# Reading a nanobody's interface with thioredoxin, swap by swap

The target is thioredoxin from Methanomicrobiales: MGKPVLMDFYAEWCGPCHQQSPIIDKLKQKMGDQVEIKKIDVGIDSEQTRQYAARYDIQFVPTLVIEKDGALIRKLVGVQSLETLESILKPLVGQ

The starting binder is a nanobody: EVQLVESGGGLVQAGGSLRLSCAASGFTVSDYFIGWYRQAPGKQRVVVASIYADGSRKYPDSVKGRFTISRDNAKNTVYLQMNSLKPEDTAVYYCAKRLNEYSILAHWGQGTQVTVSS

Predicted complex (target, then binder):
């Protein structure tokens, strides 16, 4: 219950999302036991996708949402570097 | 007043071809990101072709080499040429307009049924 959660909102038709994906893969390799990573495909019209879009006001992809203990920490629109993501996440895991 | 109307669907034998049309009104197709999507029975709607405002195009691997998106700016119409059709291509096909490749908000057409028989 104490891991920060990173949600990666993406779609297959989204060119910049393909740039974001390998960065998320590297983050998972480095911090995967410390951070819960969820990938959410907004190209799929589903009840889950609609609930996430409404909860976080997701209008653009890629969008990364970081939560800790149910609280919104950051909402980041556009491609984010590994360095940026680590700087936000490391303090949340006790760094 | 934005409208997209798909046409050209139908029944086709496996290996055959169809050309779908998406006639647009209320906006200029070359100003937007336009995509073709399909929804098979019991499945989620997925993208099968995209055309950017600058004319570049993108396809998932499942249809790459078989499907081609194009547009005719004089007719304000976007097309999907589907060749070498397979039974798994059976779906309702939709076109949609988005502001750009980042935007989740889309205007959808009503869809056209494509059925591929073996």
């Amino acid at each position: 219950m104490g891991k920060p959660v990173l949600m990666d909102f993406y779609a297959e038709w989204c060119g910049p999302c393909h740039q974001q994906s390998p960065i998320i893969d590297k983050l998972k390799q480095k911090m995967g036991d410390q951070v819960e990573i969820k990938k959410i495909d907004v190209g799929i019209d589903s009840e889950q996708t609609r609930q996430y879009a409404a909860r976080y006001d997701i209008q653009f992809v890629p969008t990364l949402v970081i939560e800790k203990d149910g609280a919104l920490i950051r909402k980041l629109v556009g491609v984010q570097s590994l360095e940026t993501l680590e700087s936000i996440l490391k303090p949340l895991v006790g760094q | 007043e934005v409208q997209l109307v798909e046409s050209g669907g139908g029944l086709v034998q496996a290996g055959g071809s169809l050309r779908l049309s998406c006639a647009a009104s209320g906006f200029t197709v070359s100003d937007y990101f336009i995509g073709w999507y399909r929804q098979a029975p019991g499945k989620q709607r997925v993208v099968v072709a995209s055309i950017y405002a600058d004319g570049s195009r993108k396809y998932p691997d499942s249809v790459k080499g078989r499907f081609t998106i194009s547009r005719d700016n004089a007719k304000n119409t976007v097309y999907l040429q589907m060749n070498s059709l397979k039974p798994e291509d059976t779906a309702v096909y939709y076109c949609a307009k988005r502001l750009n490749e980042y935007s989740i908000l889309a205007h959808w057409g009503q869809g056209t049924q494509v059925t591929v028989s073996s």

The site spans the target's E12 to P16, where a loop runs into a helix, and the loop stretches V42 to D45 and I58 to V61. At the start, the binder's framework residues Y37 and V47 meet target W13, while its third binding loop, CDR3, reaches from W13 across to V61. Numbering is sequential along each chain and follows no antibody scheme.

All structures and effects on binding here are computed from a model's assessment of the interface, and none is measured. Each variant makes one swap in the binder and is compared with the baseline, the best design so far.

## 1. Y52I

What happens when isoleucine replaces tyrosine 52 in CDR2?

Prediction: Binding is essentially unchanged, and the baseline stays. Y52 only grazes target G15, and I52 has no consistent partner. Binder Y37 and Y102 also lose their packing on target W13 and F60, respectively, apparently at little cost.

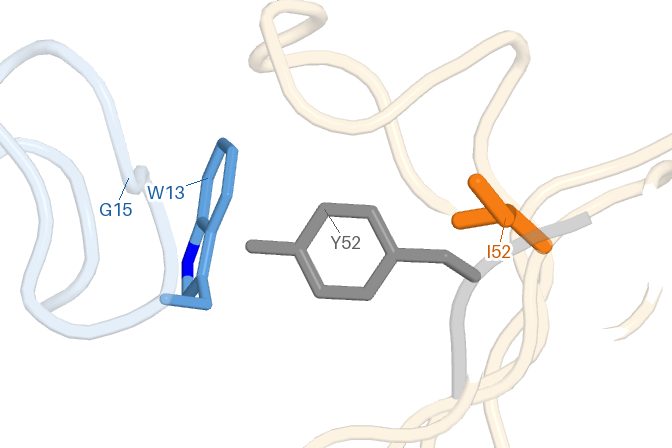
Y52I is shown near target W13 and G15, with the old side chain gray, the new one orange and target residues blue. Here and below, any dashes link polar atoms that lie close in one sampled model; the discussion ignores those that don't recur across predictions.

## 2. E101M

How does methionine do in place of glutamate 101 in CDR3?

Prediction: The variant is predicted to bind worse. E101 rests against target P16, whereas with M101 the binder cannot be placed reliably. Methionine offers similar length without the charge, so the acidic group may matter here.

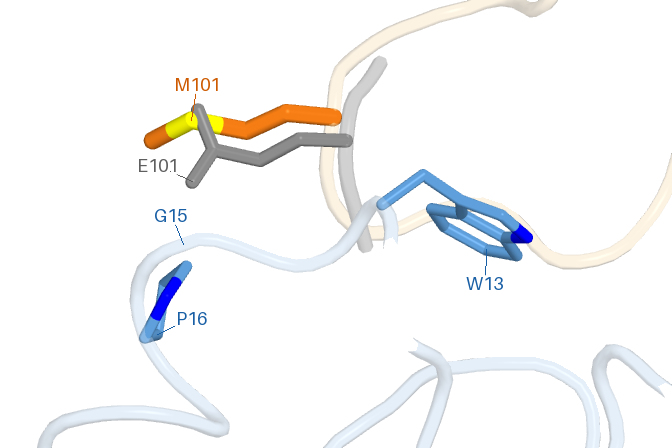
E101M appears beside target W13, G15 and P16.

## 3. R98Q

What if arginine 98 in CDR3 becomes glutamine?

Prediction: The swap is predicted to impair binding. R98 lies against target W13, and the Q98 complex has no dependable arrangement. Arginine's flat, positive tip can interact favorably with an aromatic ring, which the shorter, neutral glutamine may be unable to match.

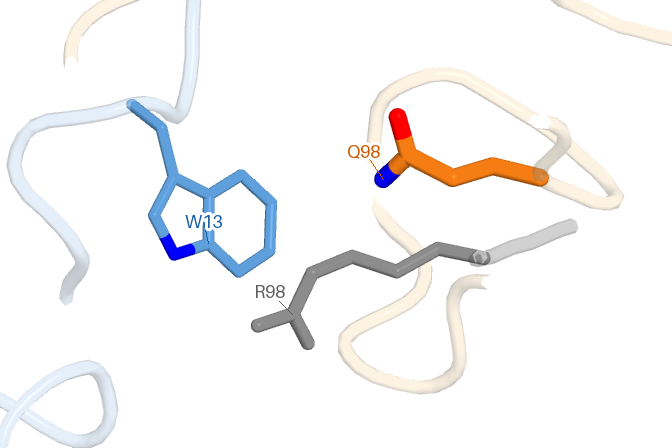
R98Q is drawn with target W13.

## 4. Y102W

What follows from trading tyrosine 102 in CDR3 for tryptophan?

Prediction: Predicted binding is reduced. Y102 sits against target P16 and F60, and its backbone hydrogen-bonds to that of V61. With W102 the binding geometry becomes uncertain, perhaps because the larger ring system does not fit the same space.

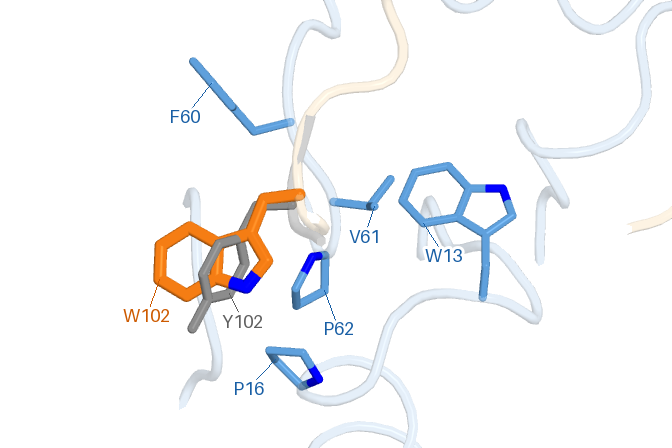
Y102W is shown among target W13, P16, F60, V61 and P62.

## 5. S103T

Does it matter if serine 103 in CDR3 becomes threonine?

Prediction: This variant is predicted to bind better, and S103T enters the baseline. Both residues merely brush target W13, Q59 and F60, and binder Y102 loses its packing on F60, so the contacts do not explain the gain. Threonine's branched side chain might restrict the loop to a useful shape.

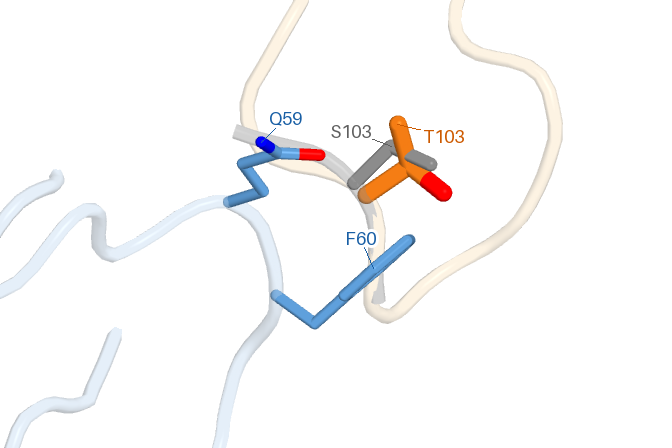
S103T appears next to target Q59 and F60.

## 6. R98V

How does valine compare with arginine at CDR3 position 98?

Prediction: The design is predicted to bind worse. V98 still touches target W13, but the binder shifts. Its Y52 reaches target E12, and its T103 forms hydrogen bonds with W13 and Q59. Meanwhile, binder Y37 and V47 leave W13, and I104 leaves target F60. The new contacts seem not to repay the lost packing.

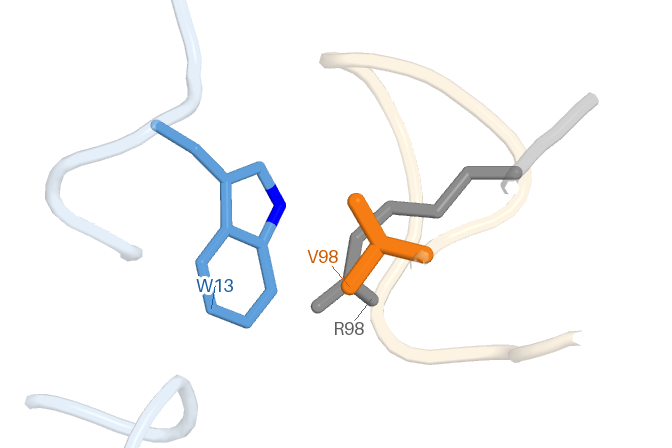
R98V is shown alongside target W13.

## 7. S50W

What does tryptophan do in place of serine 50 in CDR2?

Prediction: It is predicted to improve binding, and S50W is carried forward. Serine has no lasting contact, while W50 presses against target E12 and W13. Binder E101 also gains hydrogen bonds, from its backbone to W13 and from its side chain to the backbone of target G15. The broad ring probably fills space that serine leaves open.

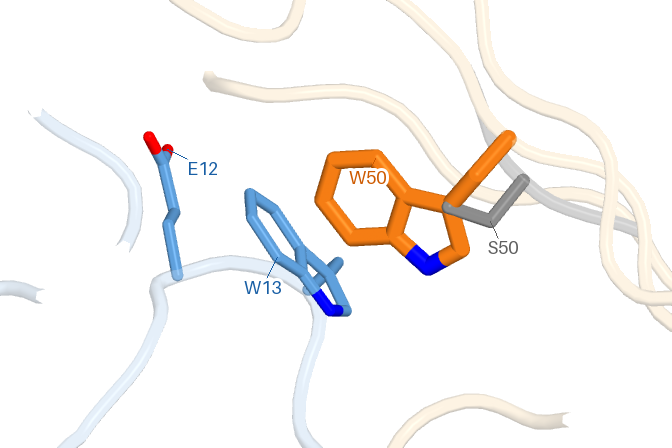
S50W is drawn with target E12 and W13.

## 8. F33Y

What comes of changing phenylalanine 33 in CDR1 to tyrosine?

Prediction: Predicted binding is reduced. F33 packs against target W13, whereas Y33, with its added hydroxyl, hydrogen-bonds to that residue's backbone. Binder E101 loses its hydrogen bonds to target W13 and G15. A new polar contact can apparently cost more than it brings when it disturbs others.

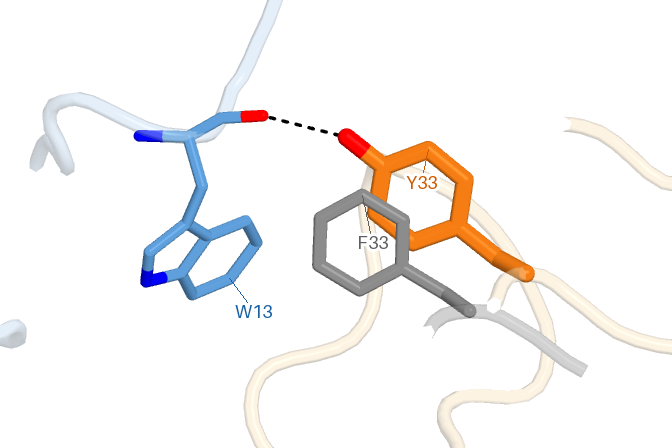
F33Y appears beside target W13.

## 9. T103H

How does the design fare with histidine for threonine 103 in CDR3?

Prediction: It is predicted to bind worse. T103 only skims target Q59 and F60, and H103 makes fuller contact with F60. However, binder E101 loses its hydrogen bond to the backbone of target G15, suggesting that the ring unsettles the neighboring part of the loop.

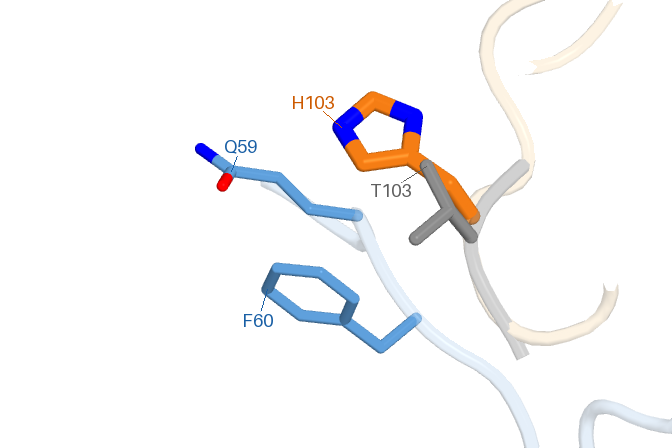
T103H is shown with target Q59 and F60.

## 10. R98F

What if phenylalanine takes the place of arginine 98 in CDR3?

Prediction: Predicted binding is greatly reduced. R98 leans on target W13, but no credible binding mode emerges with F98. An aromatic partner on the target does not necessarily call for another ring: arginine's charge, reach or flexibility may be what suits this spot.

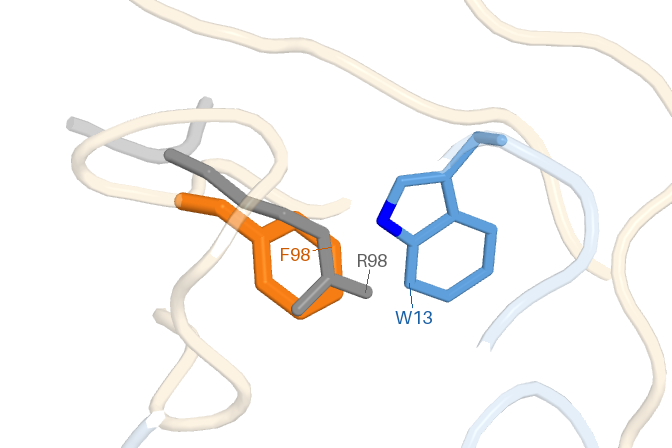
R98F appears with target W13.

## 11. W50E

What is the effect of glutamate in place of tryptophan 50 in CDR2?

Prediction: The variant is predicted to bind far worse. Packing against target E12 and W13 gives way to a glancing touch on G15, and the binder moves. Its Q44 picks up target E12 and D41, but its F33 leaves W13 and its E101 loses the hydrogen bonds to W13 and G15. Losing the ring probably hurts, and repulsion from the acidic E12 may add to the cost.

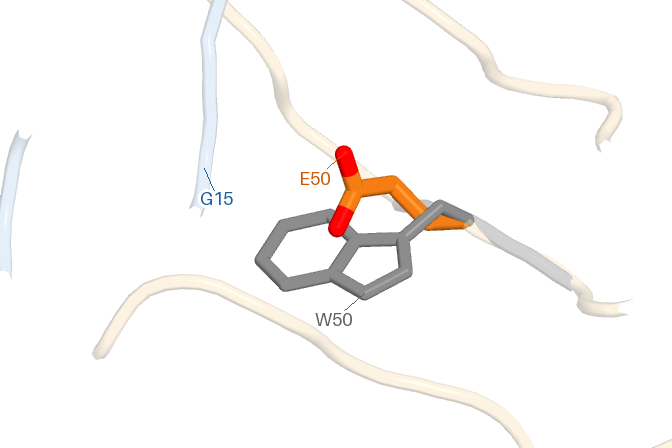
W50E is shown near target G15, with the old binder laid onto the new pose.

## 12. R98L

How does leucine serve in place of arginine 98 in CDR3?

Prediction: The swap is predicted to impair binding severely. Where R98 meets target W13, L98 leaves the binder's placement unresolved. Glutamine, valine, phenylalanine and leucine all fall short, which suggests that neither polarity nor hydrophobic bulk alone replaces a long, positive side chain.

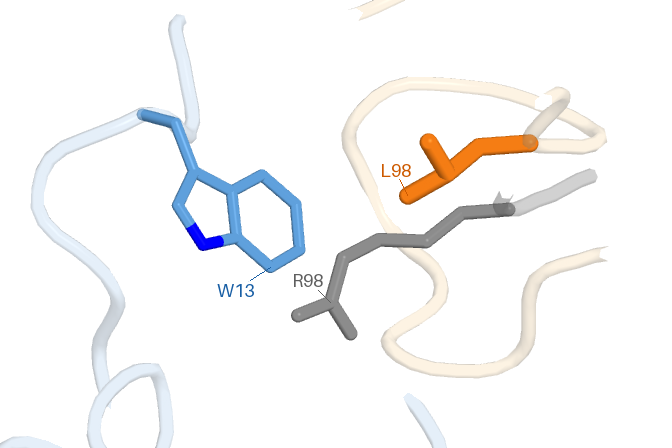
R98L is drawn next to target W13.

## 13. E101D

What happens when glutamate 101 in CDR3 is shortened to aspartate?

Prediction: Predicted binding is greatly improved, and E101D joins the baseline. D101 keeps the hydrogen bond to the backbone of target G15 but gives up glutamate's contacts with W13 and P16. Binder T103 now settles against target F60.

G15 lies at the start of a helix, where exposed backbone NH groups often welcome a negative charge. The shorter, less flexible acid may hold its charge there with less strain on the loop.

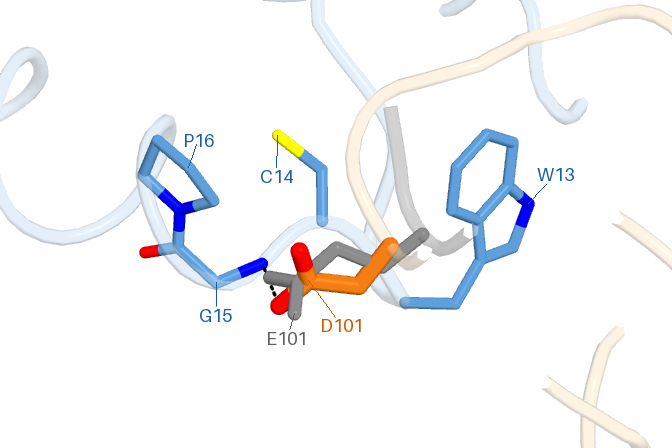
E101D is shown with target W13, C14, G15 and P16.

## 14. D101F

What does phenylalanine do in place of aspartate 101 in CDR3?

Prediction: This design is predicted to bind much worse. D101 accepts a hydrogen bond from the backbone of target G15, while the F101 complex is too uncertain to read. Phenylalanine's side chain cannot make that bond, and its bulk may crowd the end of the helix.

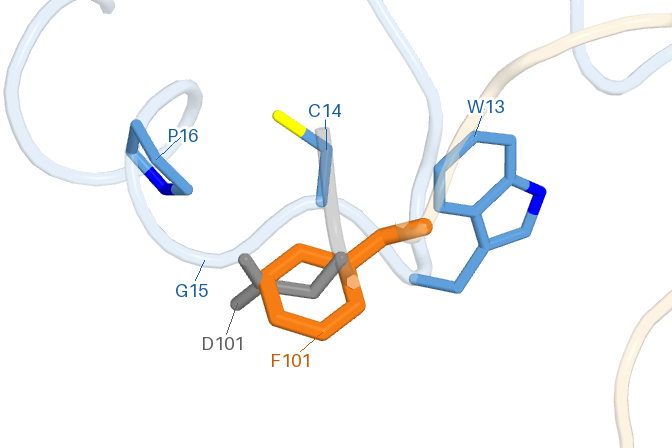
D101F is laid onto the earlier design's pose, beside target W13, C14, G15 and P16.

## 15. W50F

Does it matter if tryptophan 50 in CDR2 becomes phenylalanine?

Prediction: The swap is predicted to impair binding. F50 retains contact with target W13 but lacks tryptophan's contact with E12. Since serine and glutamate also trail tryptophan, this position seems to favor a ring wide enough to cover both target residues.

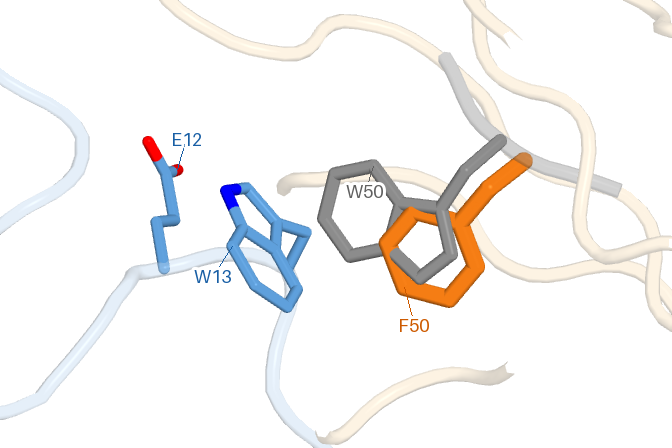
W50F appears alongside target E12 and W13.

## 16. D101S

How does serine compare with aspartate at CDR3 position 101?

Prediction: Predicted binding is sharply reduced. S101 hydrogen-bonds through its backbone to target W13, but the bond to G15 is gone and binder T103 comes off target F60. The binder's R45, V46 and V47 gain contacts with target D45, I44 and G43, respectively, without making up the difference. Being small and polar is apparently not enough, which again points to the charge.

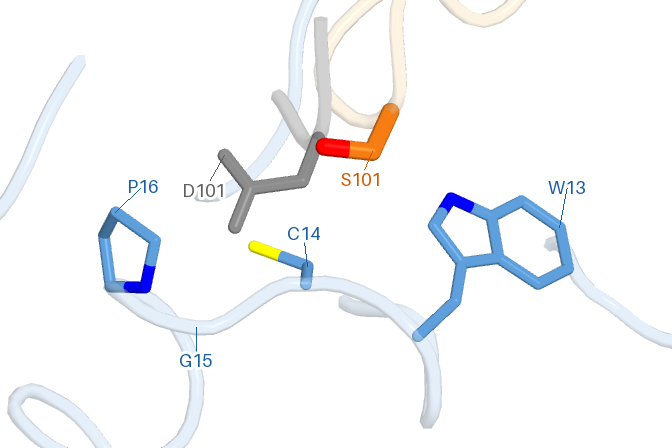
D101S is drawn with target W13, C14, G15 and P16.

## 17. I104N

What if isoleucine 104 in CDR3 becomes asparagine?

Prediction: The variant is predicted to bind far worse. I104 nestles among target V42, I58, Q59, F60 and V61, with a hydrogen bond between its backbone and that of Q59. N104 only brushes target A53 and I58, the binder shifts, and its T103 loses F60. A polar amide, though similar in size, is probably a poor match for this largely hydrophobic patch.

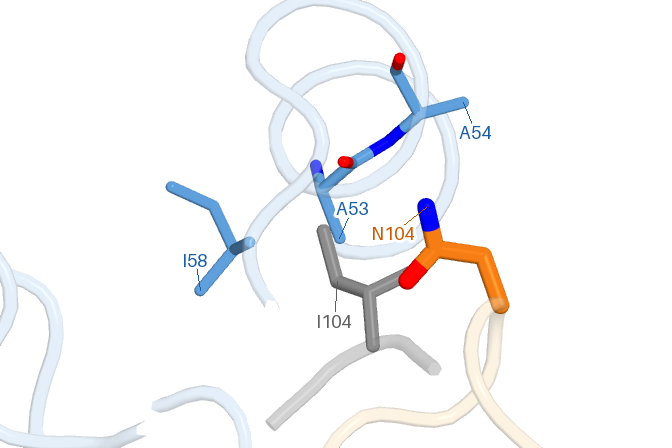
I104N is shown near target A53, A54 and I58, with the old binder laid onto the new pose.

## 18. I104K

How does lysine do in place of isoleucine 104 in CDR3?

Prediction: It is predicted to impair binding severely. I104 fits against target V42 and I58 to V61, but K104 yields no trustworthy complex. Lysine has a long carbon chain, yet burying its charged tip among nonpolar residues would likely be costly.

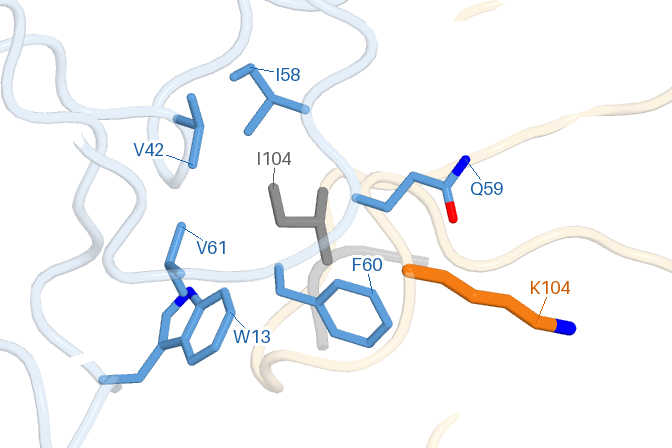
I104K appears among target W13, V42, I58, Q59, F60 and V61.

## The resulting design and what the target wants

The best design overall carries S50W, E101D and S103T, and is predicted to bind far better than the start, with a confidently modelled interface: EVQLVESGGGLVQAGGSLRLSCAASGFTVSDYFIGWYRQAPGKQRVVVAWIYADGSRKYPDSVKGRFTISRDNAKNTVYLQMNSLKPEDTAVYYCAKRLNDYTILAHWGQGTQVTVSS

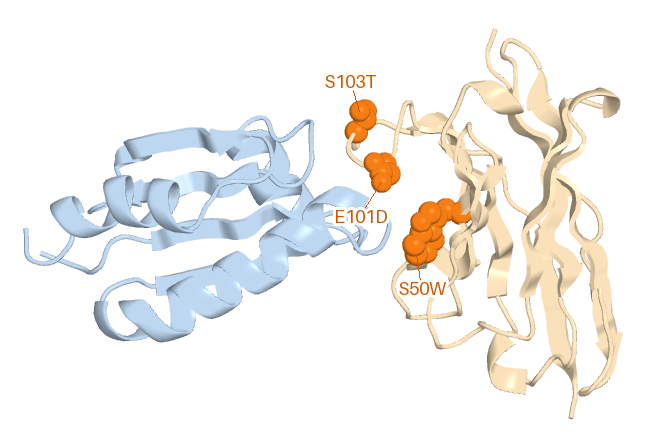
The whole complex is shown with the target pale blue, the binder pale orange, and the side chains changed by S50W, E101D and S103T as orange spheres.

The predictions favor a binder that surrounds target W13, here with F33, Y37, V47, W50 and R98. Position 50 does best with a broad aromatic ring that also reaches target E12. Position 33 prefers phenylalanine to tyrosine, and position 98 prefers arginine to every replacement tried.

At the backbone of target G15, they favor a short acidic side chain, the binder's D101. Along the target's I58 to V61 loop, they favor tyrosine at binder position 102, the small, branched threonine at 103 and the hydrophobic isoleucine at 104, with Y102 and I104 also supplying backbone hydrogen bonds. Binder position 52 seems less demanding, although only one swap tests it.

The predictions argue against a polar or charged side chain at binder position 104, an acid at 50, removal of the charge at 98 or 101, and added bulk at 102 or 103. They also caution against judging a swap by its new contacts alone, since several variants gain some and are still predicted to bind worse.